The starting design is a 66-residue helical minibinder set against a peptide methionine sulfoxide reductase from Gammaproteobacteria, or possibly one domain of that protein.

Target sequence: MTGTPIQTRPARDMARPLPEGSFTVFLRGRPITATLTPRARRAAEALGAAMVVEMELFFSCLLRKRLRFHQADTAPESVLEPVELYPGLSLLFRPIVAEVCNIDTLEGEPPVRTMPAKRADAFIPKWVSIDHRSGDWVGEFGY

Starting binder: DEEEKFEKLAAEFMRIVFKIAEGEDVRDEIRTLLDEVEEAKRNSKDDPEFVEFYEIAIEILEQLLN

Predicted starting complex, target first:
């Protein structure tokens, strides 16, 4: 009976498990349709520690969308507050701008910055899809 | 050549992103770039990296206009 994590799970979630279909969360008032497969739902329910799903939109000479998965204590900072998908599972949007195009000569990560929150609103995705396969979290997001 | 066209479009896209970050009104520039990227996609030789850029850029530019 011990071990109910203090992950701030609301009492409502104990009565209604995460649905298998799509559901809506709101990031800065903008709706995002979230979909977790049955495998992802089971993995989320079995989490031992809080996790953050990052929607990373990378602006450079190449444009990239990546869904990244972090333990909450190592998740990157964002100018946008995360939103809860499920107790212990949060969704974060990070629009990242690389200020140089010639990164082939750099060692390590290129110089980047995050745009101000009010400007980042324009780039908030419309949907995110999350699965869990062969012990790995995977997914994508889009517009 | 397609690589040169791609580099010009990518630079224009980044210029628009920076202007949005500064709070500028860029609606006309977005419309112009969207037309150019759609044309580049139609004329592409189907290099996967160029096509991926075109597809993502179109999605974002269309959202910015809505």
């Amino acid at each position: 009976m011990t071990g109910t994590p203090i992950q701030t799970r609301p009492a409502r979630d104990m009565a209604r498990p995460l649905p298998e279909g799509s559901f809506t969360v709101f990031l800065r008032g903008r709706p995002i349709t979230a979909t977790l497969t049955p495998r992802a739902r089971r993995a989320a329910e079995a989490l031992g520690a809080a996790m953050v799903v990052e929607m990373e939109l990378f602006f450079s000479c190449l444009l990239r969308k990546r869904l990244r998965f972090h333990q909450a204590d190592t998740a990157p900072e964002s100018v946008l507050e995360p939103v809860e998908l499920y107790p212990g599972l949060s969704l974060l949007f990070r629009p990242i701008v690389a200020e140089v195009c010639n990164i082939d000569t750099l060692e390590g990560e290129p110089p980047v910055r995050t745009m101000p929150a009010k400007r980042a609103d324009a780039f908030i995705p419309k949907w995110v899809s999350i699965d869990h396969r062969s012990g790995d979290w995977v997914g994508e997001f889009g517009y | 050549d397609e690589e040169e066209k791609f580099e010009k479009l990518a630079a224009e896209f980044m210029r628009i992103v920076f202007k949005i970050a500064e709070g500028e009104d860029v609606r006309d520039e977005i419309r112009t770039l969207l037309d150019e990227v759609e044309e580049a996609k139609r004329n592409s030789k189907d290099d996967p990296e160029f096509v991926e850029f075109y597809e993502i850029a179109i999605e974002i530019l269309e959202q910015l206009l809505n």

The binder presents its first and third helices to the target. From the first, Phe6, Ala10, Phe13, Met14 and Val17 cover the target's stretch from Phe59 to Leu63, while Phe18, Ile20 and Ala21 meet the target's Val97, Phe123 and Met115, respectively. From the third, Phe53, Ile56 and Ile60 gather around the target's Leu63. Nearby, binder Glu59 forms a salt bridge with target Lys65, binder Gln63 hydrogen-bonds to the backbone of target Ala122 and Ile124, and binder Leu64 rests on target Ala122 and Phe123.

All structures and effects described here are computed by a model, plausible but untested by experiment. Each substitution is made in the binder, and each mutant is compared with the parent sequence, meaning the best design up to that point.

What happens with Phe13Ile/Ile20Met? The mutant is less likely to bind, by the model. In the parent sequence, Phe13 lies against the target's Phe59 and Leu63, and Ile20 against its Phe123. The mutant cannot be placed reliably on the target, so its contacts are unknown. Losing an aromatic ring could leave a gap, and flexible methionine could fit less snugly than isoleucine, but the two effects cannot be separated.

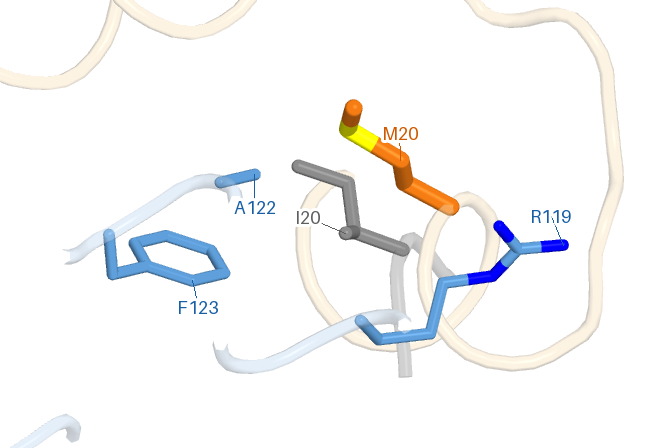
Ile20Met beside target Arg119, Ala122 and Phe123, with the old side chain in gray, the new one in orange and the target's residues in blue. In every panel, a dashed line is a polar contact in that particular model; a bond that most other predictions lack is treated as absent in the text.

How does Phe6Arg/Val17Leu fare? This pair is computed to be unfavorable. Binder Phe6 originally touches target Leu62, and Val17 touches target Phe59; afterward, the model finds no dependable arrangement. Arginine brings a charge to a greasy contact and leucine changes the shape of another, so either might be responsible.

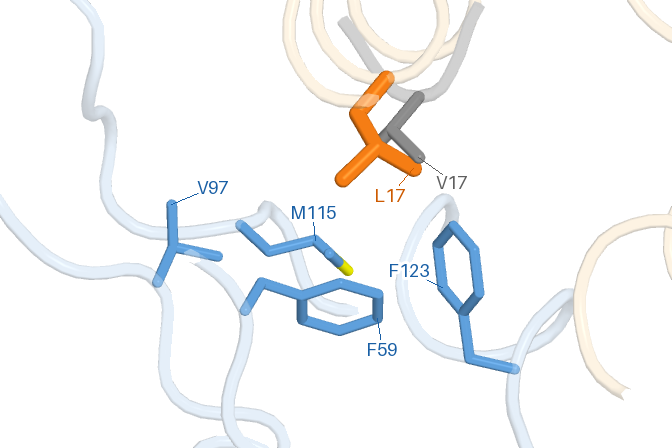
Val17Leu with target Phe59, Val97, Met115 and Phe123.

Do the modest changes of Glu22Asp/Ile60Met matter? They do: by the model, binding becomes less likely. Binder Glu22 only grazes target Arg119, whereas Ile60 nestles among the target's Leu57, Leu63, Phe123 and Tyr143. That makes the loss of branched isoleucine the more natural suspect, though the substitutions come together and the mutant's placement is too uncertain to tell.

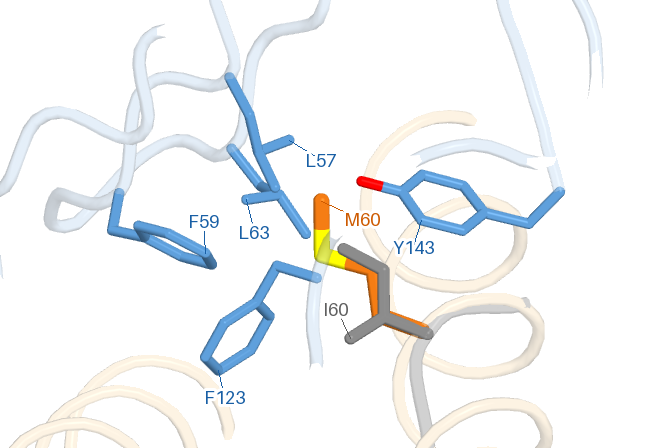
Ile60Met, laid onto the earlier design's pose, with target Leu57, Phe59, Leu63, Phe123 and Tyr143.

What about Leu64Phe on its own? The substitution is computed to be unfavorable. Binder Leu64 sits on the target's Ala122 and Phe123, and with phenylalanine there the complex has no trustworthy pose. Both side chains are hydrophobic, so the likely difficulty is shape: a broad, rigid ring may not fit where leucine does.

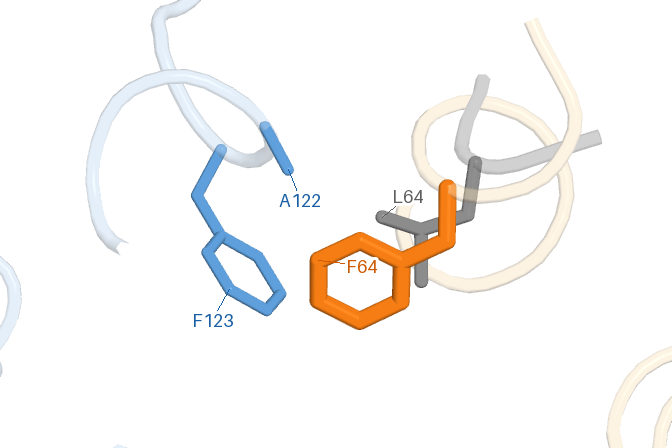
Leu64Phe, superimposed on the earlier design's pose, with target Ala122 and Phe123.

Where does Glu7Arg/Phe53Tyr lead? To a mutant that is more likely to bind, by the model. Binder Glu7 has no lasting contact, while Arg7 brushes the target's Ile103 and Asp104. Tyr53 keeps phenylalanine's contact with target Leu63 and adds Leu62. A positive charge near an aspartate and a ring covering more of the loop could each help, and the gain comes even though binder Glu59 loses its salt bridge to target Lys65. Both substitutions enter the parent sequence.

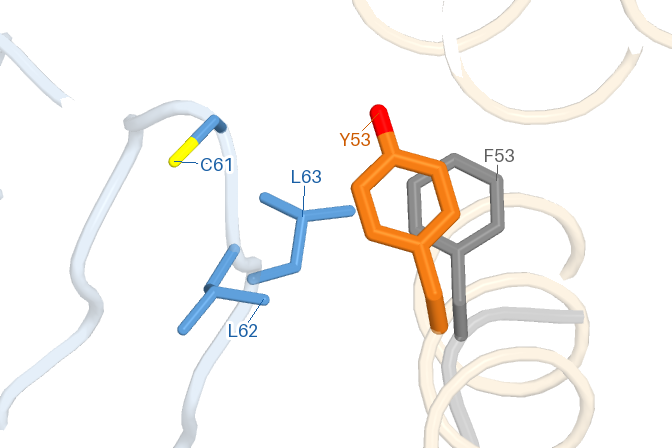
Phe53Tyr with target Cys61, Leu62 and Leu63.

What does Gln63His do? It is computed to be strongly favorable. Binder Gln63 hydrogen-bonds to the backbone of target Ala122 and Ile124 and leans on Tyr143. Histidine gives up the Ile124 bond, keeps the other interactions and adds packing against target Lys126. Elsewhere, binder Tyr53 reaches target Cys61, and Glu59 regains its salt bridge to Lys65 along with a hydrogen bond to the backbone of target Tyr143. A flat ring that can both hydrogen-bond and pack seems to settle this whole end of the helix. His63 is carried forward.

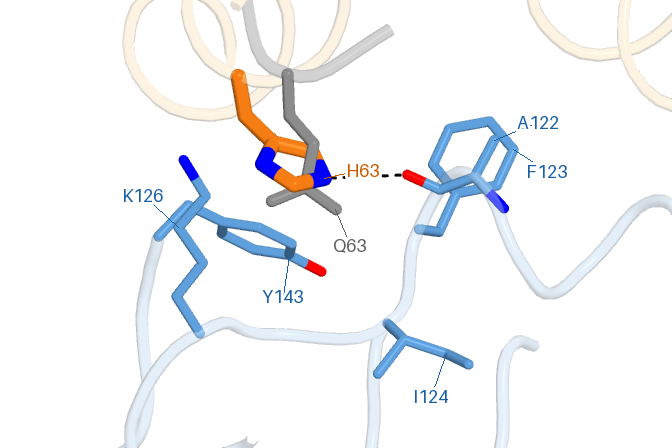
Gln63His with target Ala122, Phe123, Ile124, Lys126 and Tyr143.

Is Glu59Asp an even exchange? No, the model makes this mutant less likely to bind. Aspartate still touches target Tyr143, but the hydrogen bond to that residue's backbone and the salt bridge to target Lys65 both disappear. The charge is the same and the side chain is one carbon shorter, which suggests that reach matters here.

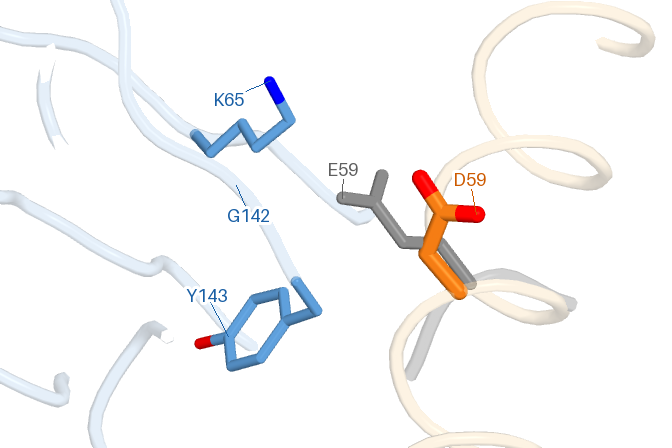
Glu59Asp with target Lys65, Gly142 and Tyr143.

How does the model judge Phe6Ala/Phe18Tyr? The pair is computed to be unfavorable. Binder Phe6 by now only skims target Cys61, and alanine's contacts are similarly faint. Tyr18 leaves phenylalanine's partner, target Val97, to hydrogen-bond with Arg113 and lie against Arg119. The binder shifts, gaining contacts with the target's Ile103, Val97 and Arg119 but separating its Met14 from target Ser60 and its Ile20 from target Phe123. The new hydrogen bond apparently does not make up for the rearrangement, whichever substitution drives it.

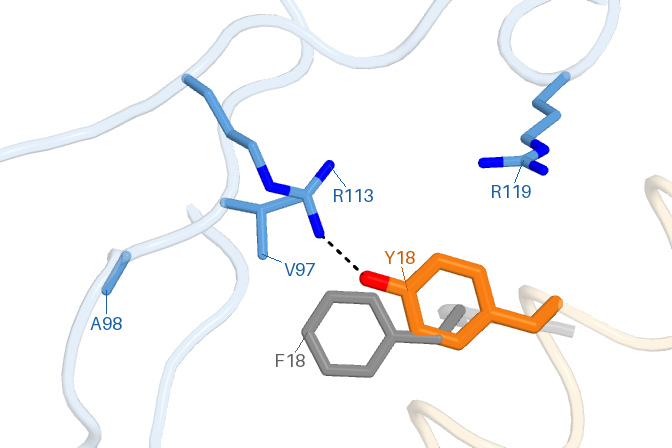
Phe18Tyr with target Val97, Ala98, Arg113 and Arg119.

What follows from Glu59Gln? This mutant is much less likely to bind, by the model. Glutamine has glutamate's length without its charge, and it only brushes the target's Lys65, Gly142 and Tyr143. The salt bridge and backbone hydrogen bond are gone, and binder Tyr53 slips off target Cys61. Taken with the aspartate result, this suggests that the position needs charge and length together.

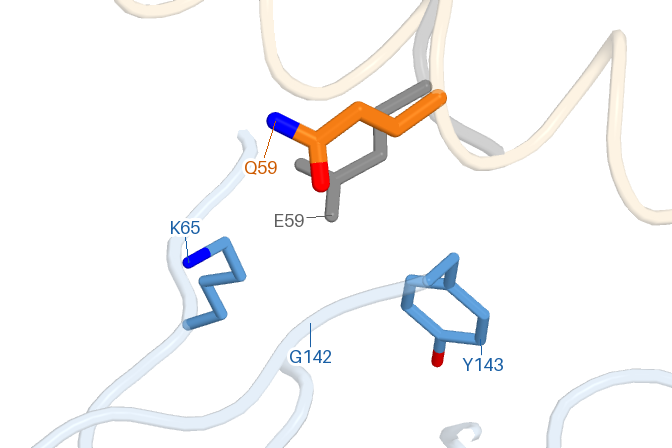
Glu59Gln with target Lys65, Gly142 and Tyr143.

And Leu64Gly? It is computed to be unfavorable. Glycine has no side chain to lay on the target's Ala122 and Phe123, and it also tends to loosen helices. Binder Ala21 picks up target Arg119 and Glu59 picks up Gly142, while Met14 loses target Ser60. Since phenylalanine also does worse here, leucine probably supplies about the right bulk and shape.

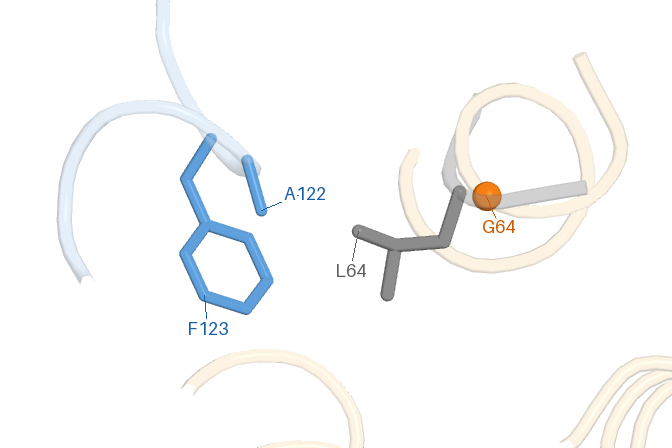
Leu64Gly with target Ala122 and Phe123.

What comes of Phe6Met/Val17Phe? Binding is less likely, according to the model. Binder Met6 makes only glancing contacts with target Cys61, Leu62 and Ile103. Phe17 extends beyond valine's partner, target Phe59, to Val97, Met115 and Phe123, and binder Ala21 gains Arg119. These richer contacts do not explain the decline. The larger ring may crowd the interface, or losing Phe6 may cost more than its light touch implies.

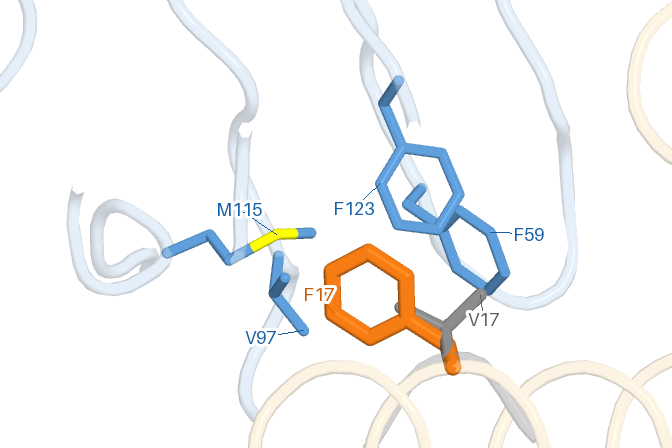
Val17Phe with target Phe59, Val97, Met115 and Phe123.

How is Glu59Val received? It is computed to be strongly unfavorable. Valine retains packing against target Tyr143, but its side chain can neither pair with target Lys65 nor form the backbone hydrogen bond. Packing alone seems insufficient. Both neutral replacements do worse than aspartate, hinting that a negative charge is useful even without a direct bridge.

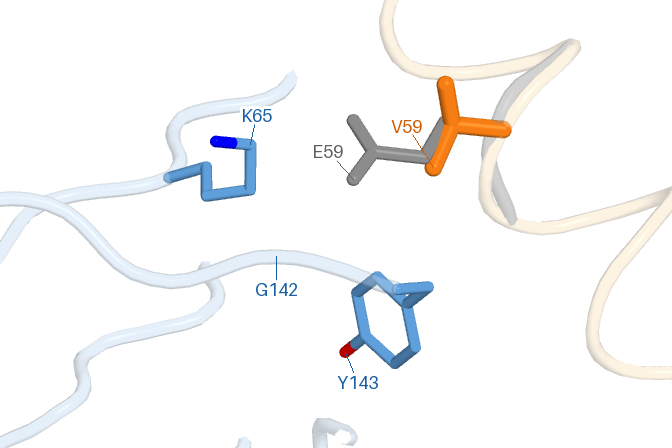
Glu59Val with target Lys65, Gly142 and Tyr143.

Does Ile56Phe/Ala57Ser shift the balance? The mutant is about as likely to bind as the parent sequence, by the model. Binder Phe56 keeps the target's Leu63 and Lys65 and adds Leu57 and Tyr143, while Ser57, like alanine, scarcely meets target Leu63. Binder Ala10 and Ile60 gain contacts with target Cys61 and Leu63, respectively, but Glu59 loses its salt bridge. Extra packing may offset that loss. Neither substitution is kept.

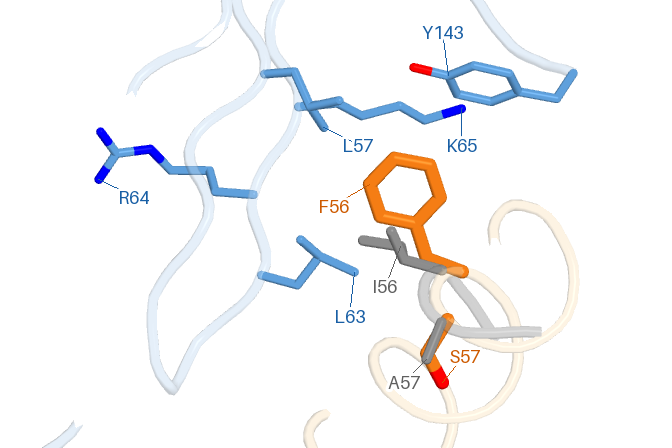
Ile56Phe/Ala57Ser with target Leu57, Leu63, Arg64, Lys65 and Tyr143.

What is the effect of Phe18Met/Ile20Val? The pair is computed to be favorable. Binder Met18 gives up phenylalanine's contact with target Val97 and finds no steady replacement, while the smaller Val20 still rests on target Phe123. Binder Met14 also loses target Ser60. The contacts offer no clear reason for the gain. Less bulk may let the first helix sit more comfortably, but neither substitution can be credited alone. Both join the parent sequence.

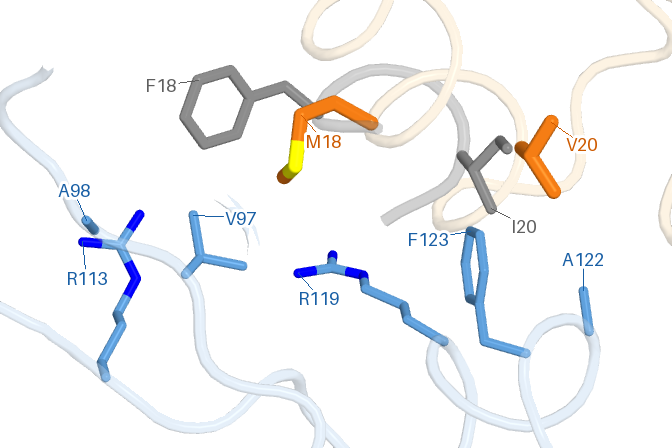
Phe18Met/Ile20Val with target Val97, Ala98, Arg113, Arg119, Ala122 and Phe123.

Where does Phe6Ala/Ala21Gly leave the design? Far less likely to bind, by the model. Binder Ala6 loses even the faint contact with target Cys61, and Gly21 trades alanine's packing on target Met115 for a graze of Arg119. Binder Ala10 gains target Cys61 and Met18 gains Arg119, but Val20 comes off target Phe123 and Tyr53 off Cys61. Removing side-chain bulk at both ends of the helix, with a flexible glycine at one of them, may unseat it.

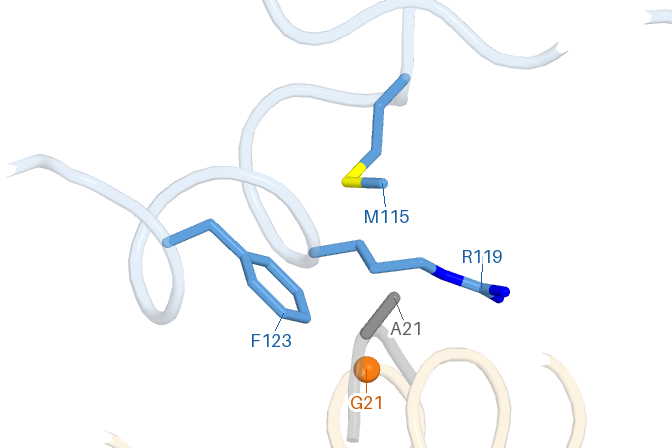
Ala21Gly with target Met115, Arg119 and Phe123.

Can the model tell Ile56Leu from the parent sequence? Hardly, since the substitution is computed to be neutral. Leucine lies against the same target residues as isoleucine, Leu63, Arg64 and Lys65, and binder Ile60 gains a contact with target Leu63. The position appears to accept hydrophobic side chains of different shapes. Ile56 stays.

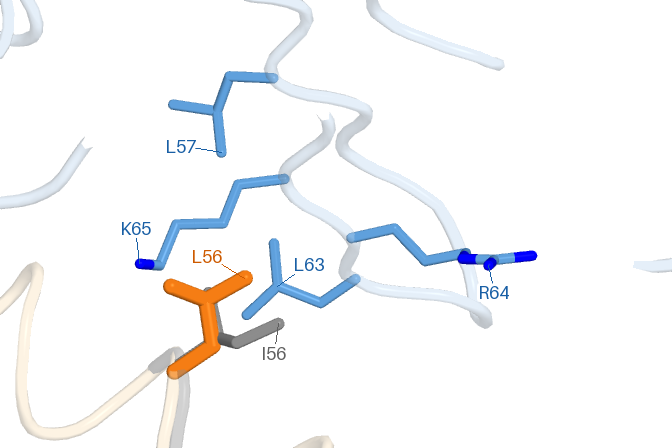
Ile56Leu with target Leu57, Leu63, Arg64 and Lys65.

What should we expect of Lys8Arg/Val37Met? The modelled likelihood of binding is essentially unchanged. Neither position 8, on the binder's first helix, nor position 37, on its second, holds a steady contact with the target before or after. Preserving charge at one and hydrophobicity at the other presumably leaves the fold undisturbed. The parent sequence is retained.

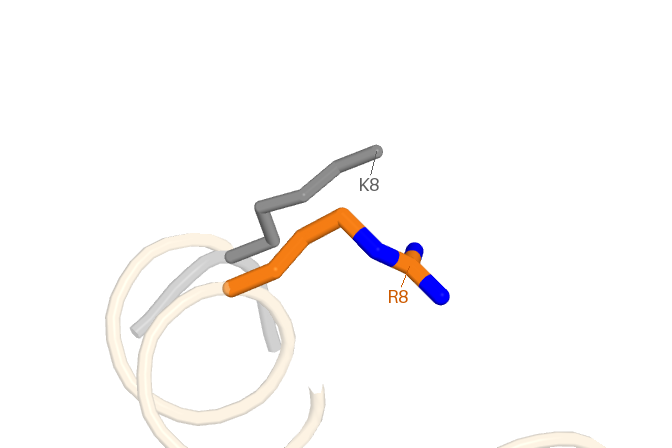
Lys8Arg, with no target residue close enough to be drawn.

How does Glu59Asn/Leu64Met turn out? It is computed to be highly unfavorable. In the parent sequence, Glu59 engages the target's Lys65 and Tyr143, and Leu64 its Ala122 and Phe123; the mutant has no reliable placement. Asparagine lacks both the charge and the length of glutamate, which fits the other results at that position. Methionine's share of the loss is unknown.

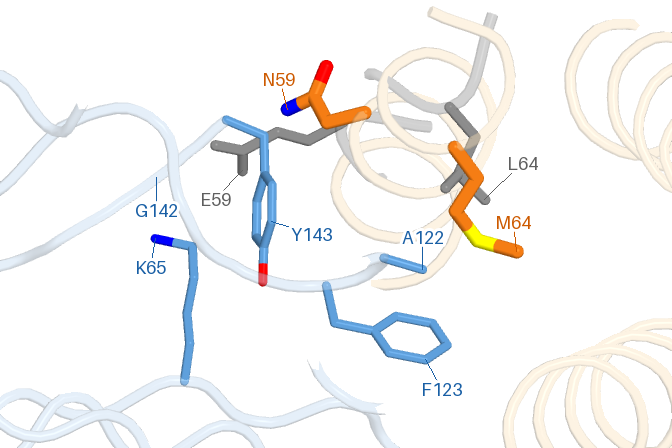
Glu59Asn/Leu64Met with target Lys65, Ala122, Phe123, Gly142 and Tyr143.

What does the model make of Phe13Pro/Ile56Asn? The mutant is much less likely to bind. Binder Pro13 keeps target Leu63 but loses Phe59. Asn56 still touches target Leu63 and hydrogen-bonds to its backbone, but no longer meets Arg64 or Lys65. Binder Met14 and Ile60 gain target Ser60 and Leu63, respectively, while Tyr53 loses target Cys61 and Leu63, and His63 loses Lys126. Proline probably distorts the first helix, and polar asparagine may suit a greasy patch poorly.

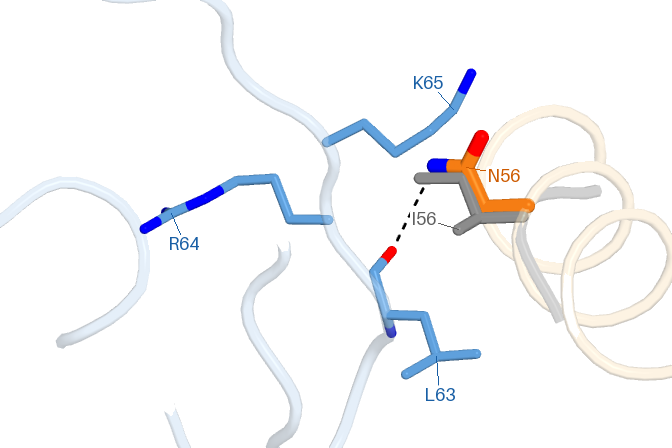
Ile56Asn with target Leu63, Arg64 and Lys65.

The best design overall carries Glu7Arg/Phe18Met/Ile20Val/Phe53Tyr/Gln63His. By the model it is far more likely to bind than the starting design, and its interface is predicted with confidence.

Final binder: DEEEKFRKLAAEFMRIVMKVAEGEDVRDEIRTLLDEVEEAKRNSKDDPEFVEYYEIAIEILEHLLN

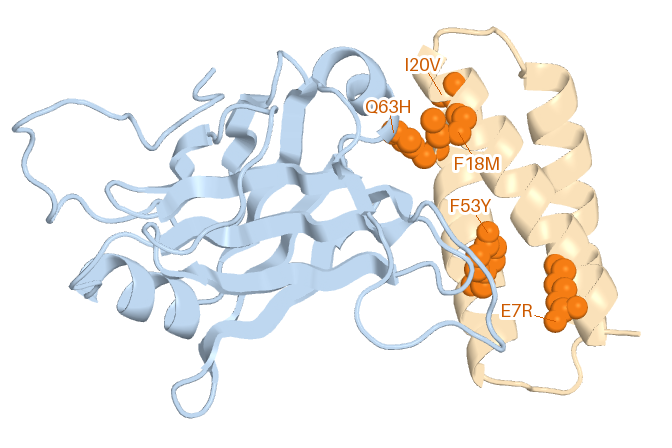
The whole final complex, with the target in pale blue, the binder in pale orange and the side chains that differ from the start as orange spheres.

What, then, does this target want from a binder? The predictions favor hydrophobic cover for its Phe59, Leu63 and Phe123. On the binder's first helix, that comes from an aromatic Phe13, Met14 and compact valines at 17 and 20, with Ala21 against target Met115. On the third, it comes from Tyr53 along the target's Cys61 to Leu63 loop, branched Ile60, medium-sized Leu64 and a hydrophobic residue at 56, where isoleucine and leucine serve about equally.

Beside that patch, the clearest predicted preferences are for histidine at binder position 63, bonded to the backbone of target Ala122 and packed against Lys126 and Tyr143, and for glutamate at binder position 59, with the charge and reach to engage target Lys65 and Tyr143. Binder Arg7 forms a salt bridge with target Asp104 in the final design, though its benefit is never isolated.

The predictions argue against shortening or neutralizing the binder's Glu59, and against glycine or phenylalanine in place of its Leu64. Less certainly, because the evidence comes from paired substitutions, they discourage replacing Phe6 or Phe13, enlarging Val17, and putting glycine or proline into the first helix.